The starting design was an antibody Fv, made of a heavy chain (HC) and a light chain (LC) variable domain, that sat against a mostly helical surface of its target. That target was a Spo0E-like regulatory phosphatase (sporulation stage 0) from Thermoanaerobacteraceae, possibly a single domain of it.

Target sequence: MMYNKISILEEQISNLRDELDDLIKQEEVKYDIVLDLSRKLDDLIVLYVTTKAKKYLSNGDIVQ

Starting design: VH: EVQLVQSGAEVKKPGESLKISCKGSGYSFTFSYIGWVRQMPGEGLEWLGIIFSYTSNPKYSPSFQGQVTISVDKSINTAYLHWSSLKASDTAMYFCARKRPDGIFSGGSNKIFDPWGQGTLVTVSS VL: EIQMTQSPSTLSASVGDRVTITCRASQSISSYLAWYQQKPGKAPKLLIYKASTLQSGVPSRFSASGSGTEFTLTISGLQPDDFATYYCQQYYSGVIAFGQGTKVEIK

A model of the two together, with the target as the first chain:
Amino acid sequence: MMYNKISILEEQISNLRDELDDLIKQEEVKYDIVLDLSRKLDDLIVLYVTTKAKKYLSNGDIVQ
Amino acid sequence: EVQLVQSGAEVKKPGESLKISCKGSGYSFTFSYIGWVRQMPGEGLEWLGIIFSYTSNPKYSPSFQGQVTISVDKSINTAYLHWSSLKASDTAMYFCARKRPDGIFSGGSNKIFDPWGQGTLVTVSS
Amino acid sequence: EIQMTQSPSTLSASVGDRVTITCRASQSISSYLAWYQQKPGKAPKLLIYKASTLQSGVPSRFSASGSGTEFTLTISGLQPDDFATYYCQQYYSGVIAFGQGTKVEIK
Repeated sequence: MMYNKISILEEQISNLRDELDDLIKQEEVKYDIVLDLSRKLDDLIVLYVTTKAKKYLSNGDIVQ
Repeated sequence: EVQLVQSGAEVKKPGESLKISCKGSGYSFTFSYIGWVRQMPGEGLEWLGIIFSYTSNPKYSPSFQGQVTISVDKSINTAYLHWSSLKASDTAMYFCARKRPDGIFSGGSNKIFDPWGQGTLVTVSS
Repeated sequence: EIQMTQSPSTLSASVGDRVTITCRASQSISSYLAWYQQKPGKAPKLLIYKASTLQSGVPSRFSASGSGTEFTLTISGLQPDDFATYYCQQYYSGVIAFGQGTKVEIK
């Protein structure tokens, strides 16, 4: 679980950030698209942090 | 495993329409880029464009702007390359390719491609 | 638009040879250059990115260097599997461009 879910979220976050950066640099900024992507990025970041926190609590309890 | 599987070879006549497909699996298609690359017989690679699946927002090479349409259907994880009216000069091998994702701490978008689809040979002749 | 020029267009070599392929950019692209290998009827394969970093799984006989406008790909100890066409690609700008390719043929 930790090797696939976390890395998939990292890929999604990096791609969404890249697209937001591209859109913001355009001459005419599409406001509603930028807001939609920003909300999706926030959702993914929350999921990423939550997933890492669960992993930390599971792995940080004990070294086996 | 990340895979891109393209539709089969096509034999068409000038003036006909065509839509070829590229289905992605093993990754988050919705939050990824797919690029399209043309290779004319015996020639090199030419970048046609790239699309971000979530927004369905294509960017085209200036050389190919208006000649083809790039689109996606997120519900079936599939990207398309579409001609409304084929020309003999459209005869080529067409590849789709996934932009390799950056790390979240990476300082920039690196539009390099890994992996690639197997290619779709399009032949347009009278 | 940034133009990429490769040289030579074709080279003939024998197994065991050291071969070098050059890629030249029309303006500085820093180190934002990738190299791909393509065999006939097959899709290209990423070999090198950031001008000199080997992609995972690529044999160590492949190496590359350069920055700015001049870049090289070197194969030390050419193997039968290496007879292919090689392409450079700049990714410095948002408009992607490939070199025209270098075909490495068996002598």

All structures and binding changes here were computed from modelled interfaces, and none was measured. Numbering runs sequentially along each chain, without an antibody scheme. Binder residues carry a chain label, and unlabelled residues belong to the target.

The starting contacts came from the HC loops, with none from the LC. In CDR-H1, HC F31 lay against Q12, L16 and K40, and HC Y33 against N15 and E19. In CDR-H2, HC F52 covered N15, L16 and E19, while HC Y54 reached D36, L37 and K40. CDR-H3 ran from E10 to D22, with salt bridges from HC K99 to D18 and HC K111 to D22, and an acidic HC D102 close to D18. Each mutant was built on, and compared with, the baseline, meaning the best design up to that point.

For the first mutant, Y to F at HC position 33, binding was expected to be on par with the baseline's. The tyrosine in CDR-H1 had hydrogen-bonded to both the side chain and backbone of E19. Phenylalanine lost those bonds but still lay against N15 and E19 and added D18, while HC T55 picked up a bond to E19. The hydroxyl seemed dispensable, and the starting design stayed as the baseline.

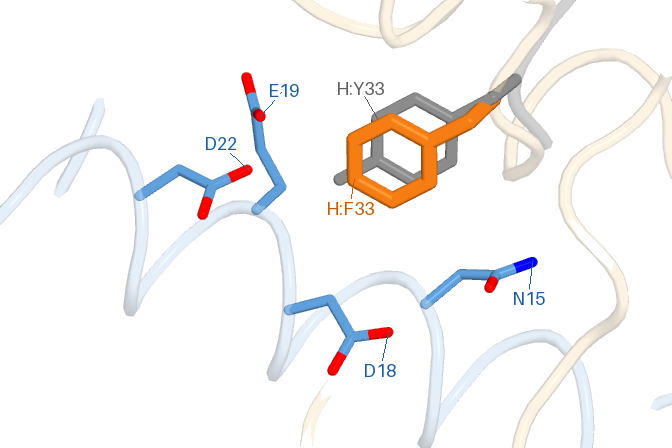
Y to F at HC position 33 beside N15, D18, E19 and D22, with the old side chain gray, the new one orange and target residues blue. In every panel, a dashed line is a polar contact in that particular model; the text follows the consensus of the predictions, so the two can differ.

Changing S to Y at HC position 32 was predicted to make binding tighter. The small CDR-H1 serine had only grazed N15. Tyrosine reached E11 and Q12, resting against both and hydrogen-bonding to E11, which probably explained the gain. Elsewhere, HC T55 bonded to E19 and HC N57 to D22, HC S28 lost its bond to Q12, and HC D102 gave up both its backbone bond to S14 and its closeness to D18. This mutant became the baseline.

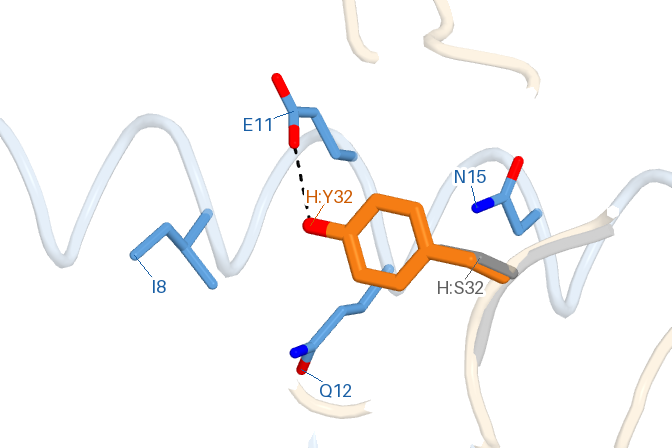
S to Y at HC position 32, with I8, E11, Q12 and N15.

After Y to F at HC position 54 and T to Y at HC position 55, modelled binding deteriorated. In CDR-H2, HC F54 lost the hydrogen bond to D36 and lay against L37 and K40. HC Y55 kept the threonine's bond to E19 and spread onto L23, I33 and L37. However, HC Y33 and HC N57 each lost a bond to E19, so the larger ring may have disturbed its neighbours. The two effects could not be separated, and neither mutation was kept.

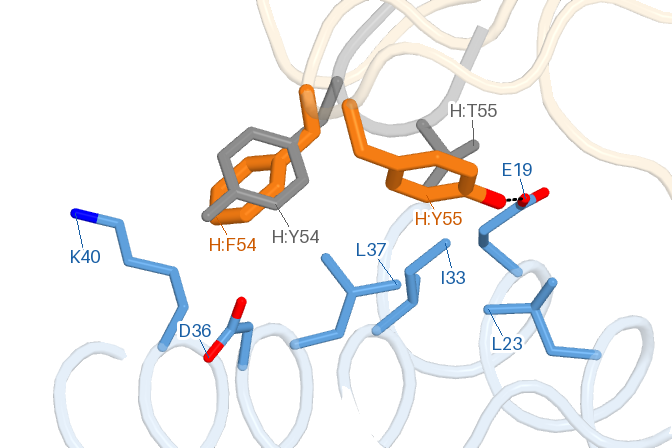
Y to F at HC position 54 and T to Y at HC position 55, with E19, L23, I33, D36, L37 and K40.

Once Y to L at HC position 54 was made, the binder was predicted to grip about as tightly as the baseline. Leucine gave up the bond to D36 and the contacts with D36 and L37, settling against K40 instead. That this cost so little suggested the D36 bond was not essential. The baseline kept its tyrosine.

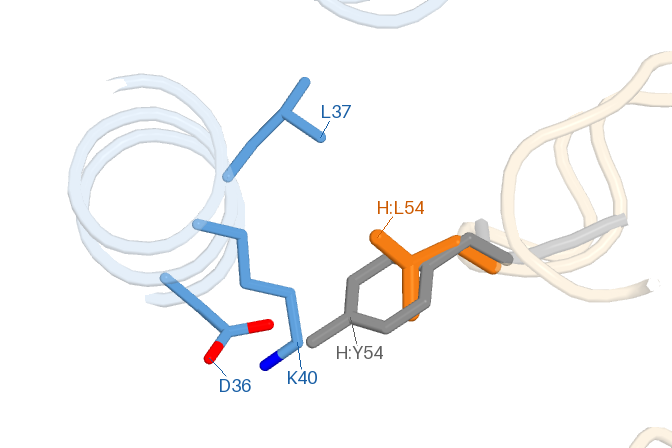
Y to L at HC position 54, with D36, L37 and K40.

P to L at HC position 101 with S to L at HC position 109 gave a worse predicted binder. The CDR-H3 proline had rested on E11, S14 and N15, whereas leucine shifted to E10 and E11, and HC I104 lost touch with I13. Neither residue at HC position 109 made a lasting contact. Proline restricts the backbone, so its removal may have unsettled the loop, though either mutation could have been responsible. Both were dropped.

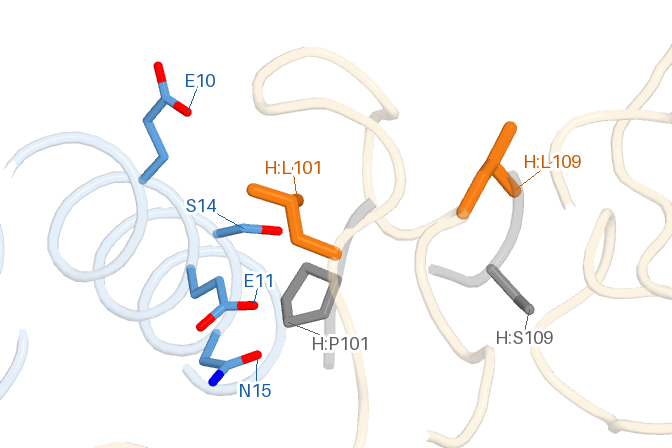
P to L at HC position 101 and S to L at HC position 109, with E10, E11, S14 and N15.

With Y to R at HC position 33, the modelled hold on the target loosened. Arginine formed a salt bridge with E19 and bonded to the backbone of N15, but lost the ring's packing across N15, D18 and E19. A complementary charge looks attractive on an acidic surface, yet exposed salt bridges compete with water, and this one apparently could not replace the ring. The baseline stood.

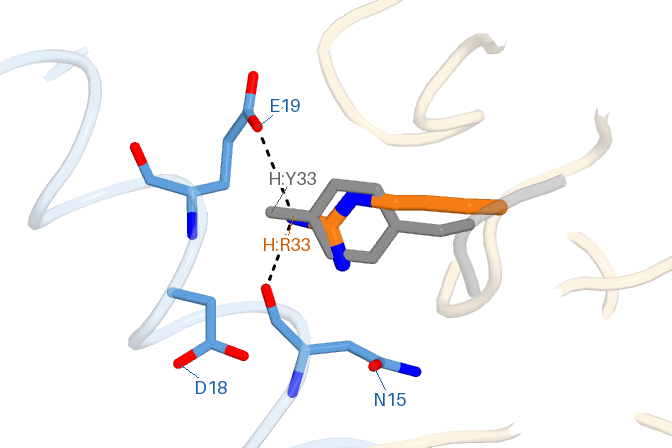
Y to R at HC position 33, with N15, D18 and E19.

For the mutant combining Y to I at HC position 32 and N to I at HC position 57, binding was expected to be weaker than the baseline's. HC I32 only brushed E11 and N15, where tyrosine had packed and bonded. In CDR-H2, HC N57 had hydrogen-bonded to E19, D22 and Q26, which isoleucine cannot do, and its replacement merely skimmed I33. A new salt bridge from HC R98 to E11 evidently did not compensate, and the pair was discarded.

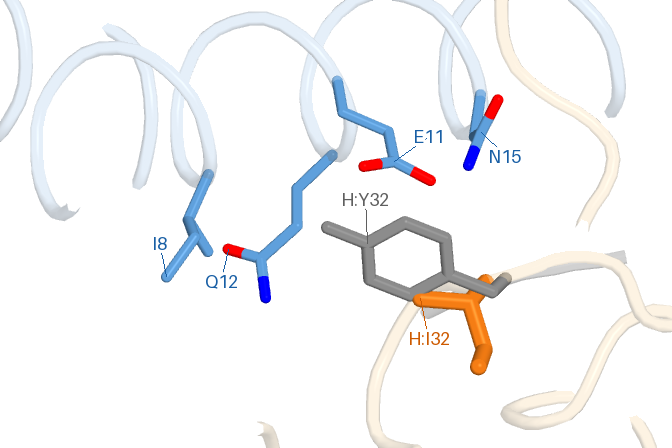
Y to I at HC position 32, with I8, E11, Q12 and N15.

Introducing Y to L at HC position 33 and K to L at HC position 99 was predicted to make binding much weaker. HC L33 retained only N15, and HC L99 lost the salt bridge to D18 while scarcely reaching N15. HC F52 also moved from N15 and L16 toward D18 and D22. Removing a ring and a charge partner from the same acidic patch plausibly explained the large drop, though their shares were unknown. Neither mutation was retained.

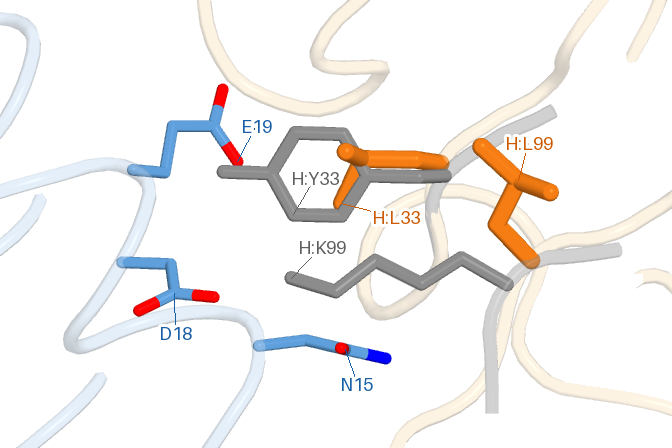
Y to L at HC position 33 and K to L at HC position 99, with N15, D18 and E19.

After Y to F at HC position 33 and D to S at HC position 102, computed binding improved. HC F33 kept the ring against N15, D18 and E19, without the hydrogen bonds. In CDR-H3, the aspartate had had no lasting contact in the baseline, whereas HC S102 hydrogen-bonded to D18. HC T55 gained I33 and L37, and HC N57 traded E19 and D22 for K30. Since the phenylalanine alone had been neutral earlier, the serine was the likelier cause, as a neutral hydroxyl can approach a carboxylate that would repel aspartate. Both mutations entered the baseline.

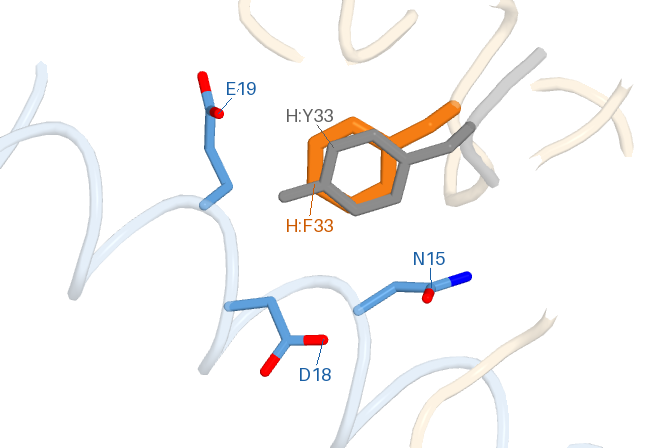
Y to F at HC position 33, with N15, D18 and E19.

Once F to R at HC position 33 was made, the binder was expected to grip far more loosely than the baseline. Arginine formed salt bridges with E19 and D22, bonded to the backbone of D18 and packed against D18 and E19. The ring's contact with N15 disappeared, as did the bond from HC K99 to N15. The contacts alone did not explain so large a drop, but arginine had now fared poorly in two backgrounds, and it was not kept.

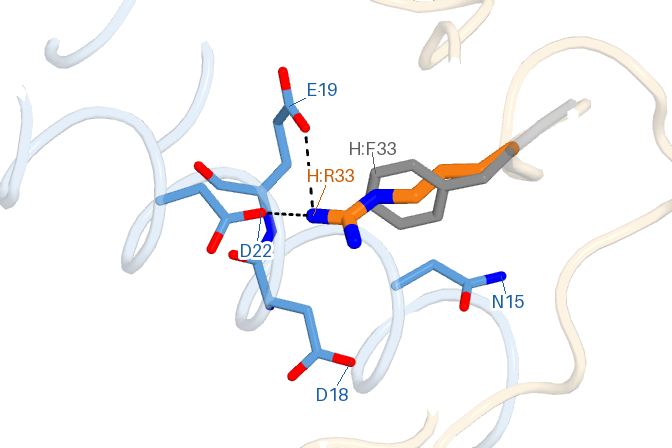
F to R at HC position 33, with N15, D18, E19 and D22.

F to Y at HC position 33 gave no clear change in predicted binding. Tyrosine regained its bonds to E19 as HC T55 lost its own, suggesting a roughly even trade. This mutant differed from the previous baseline only by HC S102, so the tie supported crediting the serine with the earlier gain. The baseline kept HC F33.

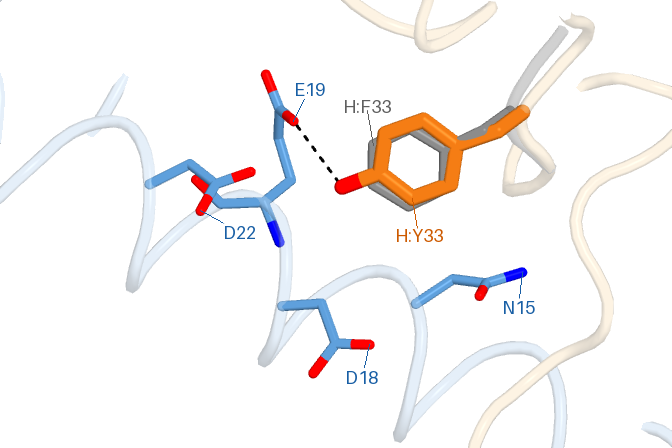
F to Y at HC position 33, with N15, D18, E19 and D22.

With Y to W at HC position 32 and G to L at HC position 103, the modelled hold loosened sharply. Tryptophan lay against E11 and N15 but lost Q12 and the bond to E11. The CDR-H3 glycine had bonded through its backbone to S14 and R17, whereas leucine only grazed S14. Glycine allows close approaches and backbone shapes that leucine resists, which may have mattered, but neither mutation was tested alone. The baseline was unchanged.

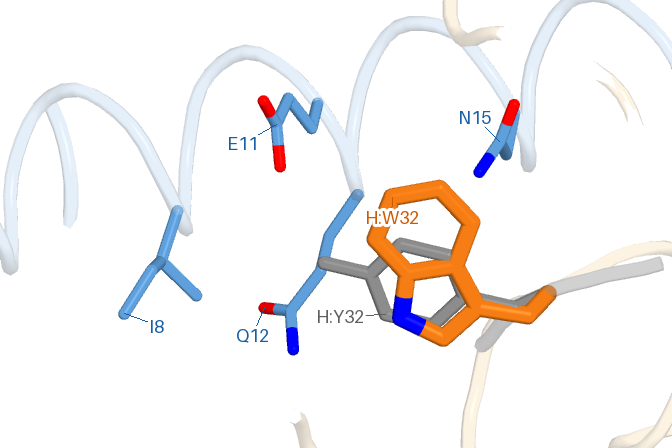
Y to W at HC position 32, with I8, E11, Q12 and N15.

For F to Q at HC position 33 with S to A at HC position 109, weaker binding than the baseline's was expected. Glutamine bonded to E19 and the backbone of N15 but lost the ring's packing, and HC T55 let go of E19. HC S109 had made only glancing contact with D18, and alanine made no lasting contact. The missing ring seemed the likelier cause, although this was not isolated. Both mutations were set aside.

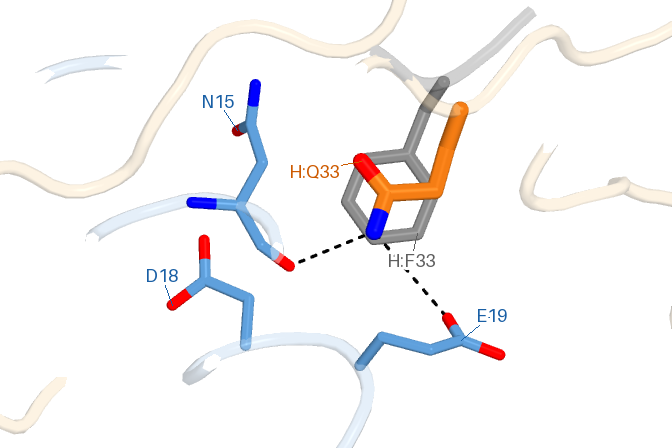
F to Q at HC position 33, with N15, D18 and E19.

Combining Y to S at HC position 32 with Y to L at HC position 54 was predicted to make binding far weaker. Serine abandoned E11 and Q12, leucine kept only K40, and HC F31 lost L16 and K40. The leucine had been tolerated on an earlier baseline, while tyrosine had outperformed serine at HC position 32, so the reversion probably carried much of the loss. The two may also have compounded each other. The baseline kept both tyrosines.

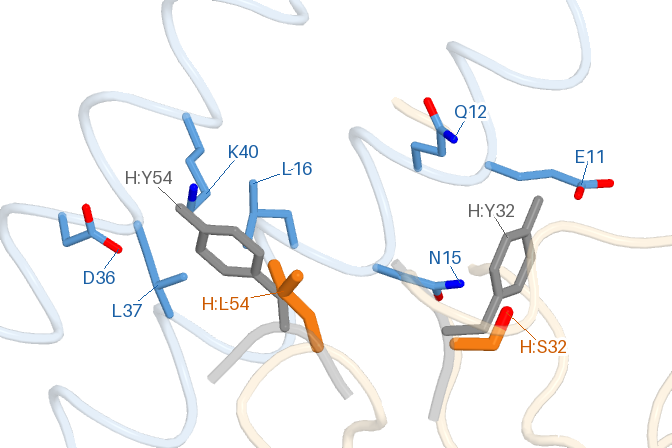
Y to S at HC position 32 and Y to L at HC position 54, with E11, Q12, N15, L16, D36, L37 and K40.

After N to S at HC position 57, computed binding remained comparable. The asparagine's bond to K30, in a target loop, was lost, and serine only brushed E19 and L23. That bond apparently contributed little, and the baseline stayed as it was.

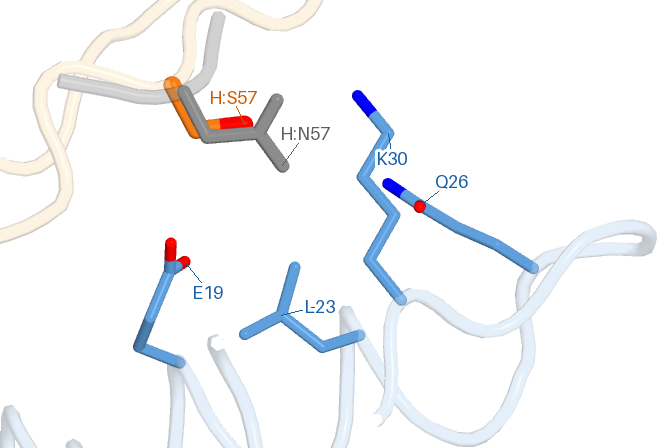
N to S at HC position 57, with E19, L23, Q26 and K30.

The best design overall therefore carried S to Y at HC position 32, Y to F at HC position 33 and D to S at HC position 102. It was predicted to bind far better than the start, with a confidently modelled interface.

Final design: VH: EVQLVQSGAEVKKPGESLKISCKGSGYSFTFYFIGWVRQMPGEGLEWLGIIFSYTSNPKYSPSFQGQVTISVDKSINTAYLHWSSLKASDTAMYFCARKRPSGIFSGGSNKIFDPWGQGTLVTVSS VL: EIQMTQSPSTLSASVGDRVTITCRASQSISSYLAWYQQKPGKAPKLLIYKASTLQSGVPSRFSASGSGTEFTLTISGLQPDDFATYYCQQYYSGVIAFGQGTKVEIK

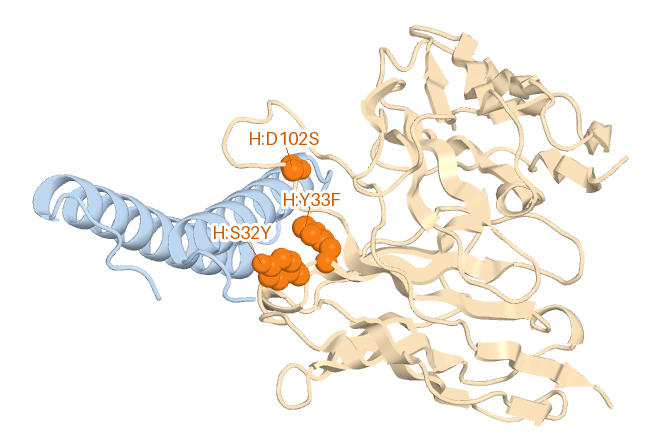
The whole final complex, with the target pale blue, the binder pale orange and side chains that differ from the start as orange spheres.

For this target, the predictions favored aromatic rings laid across the polar helix face: tyrosine at HC position 32 to reach E11 and Q12, and either phenylalanine or tyrosine at HC position 33 over N15 and E19. Beside D18, they favored a small neutral hydrogen-bond donor at HC position 102 over an acid. HC F31, F52, I104 and K111 supplied further packing and a salt bridge but were never varied. HC K99, P101 and G103 seemed worth preserving, although each was changed only as part of a pair. HC position 54 tolerated leucine, and HC position 57 tolerated serine. The predictions argued against shrinking HC position 32, against replacing the ring at HC position 33 even to gain salt bridges, and, more tentatively, against adding bulk at HC position 55 or leucines to CDR-H3.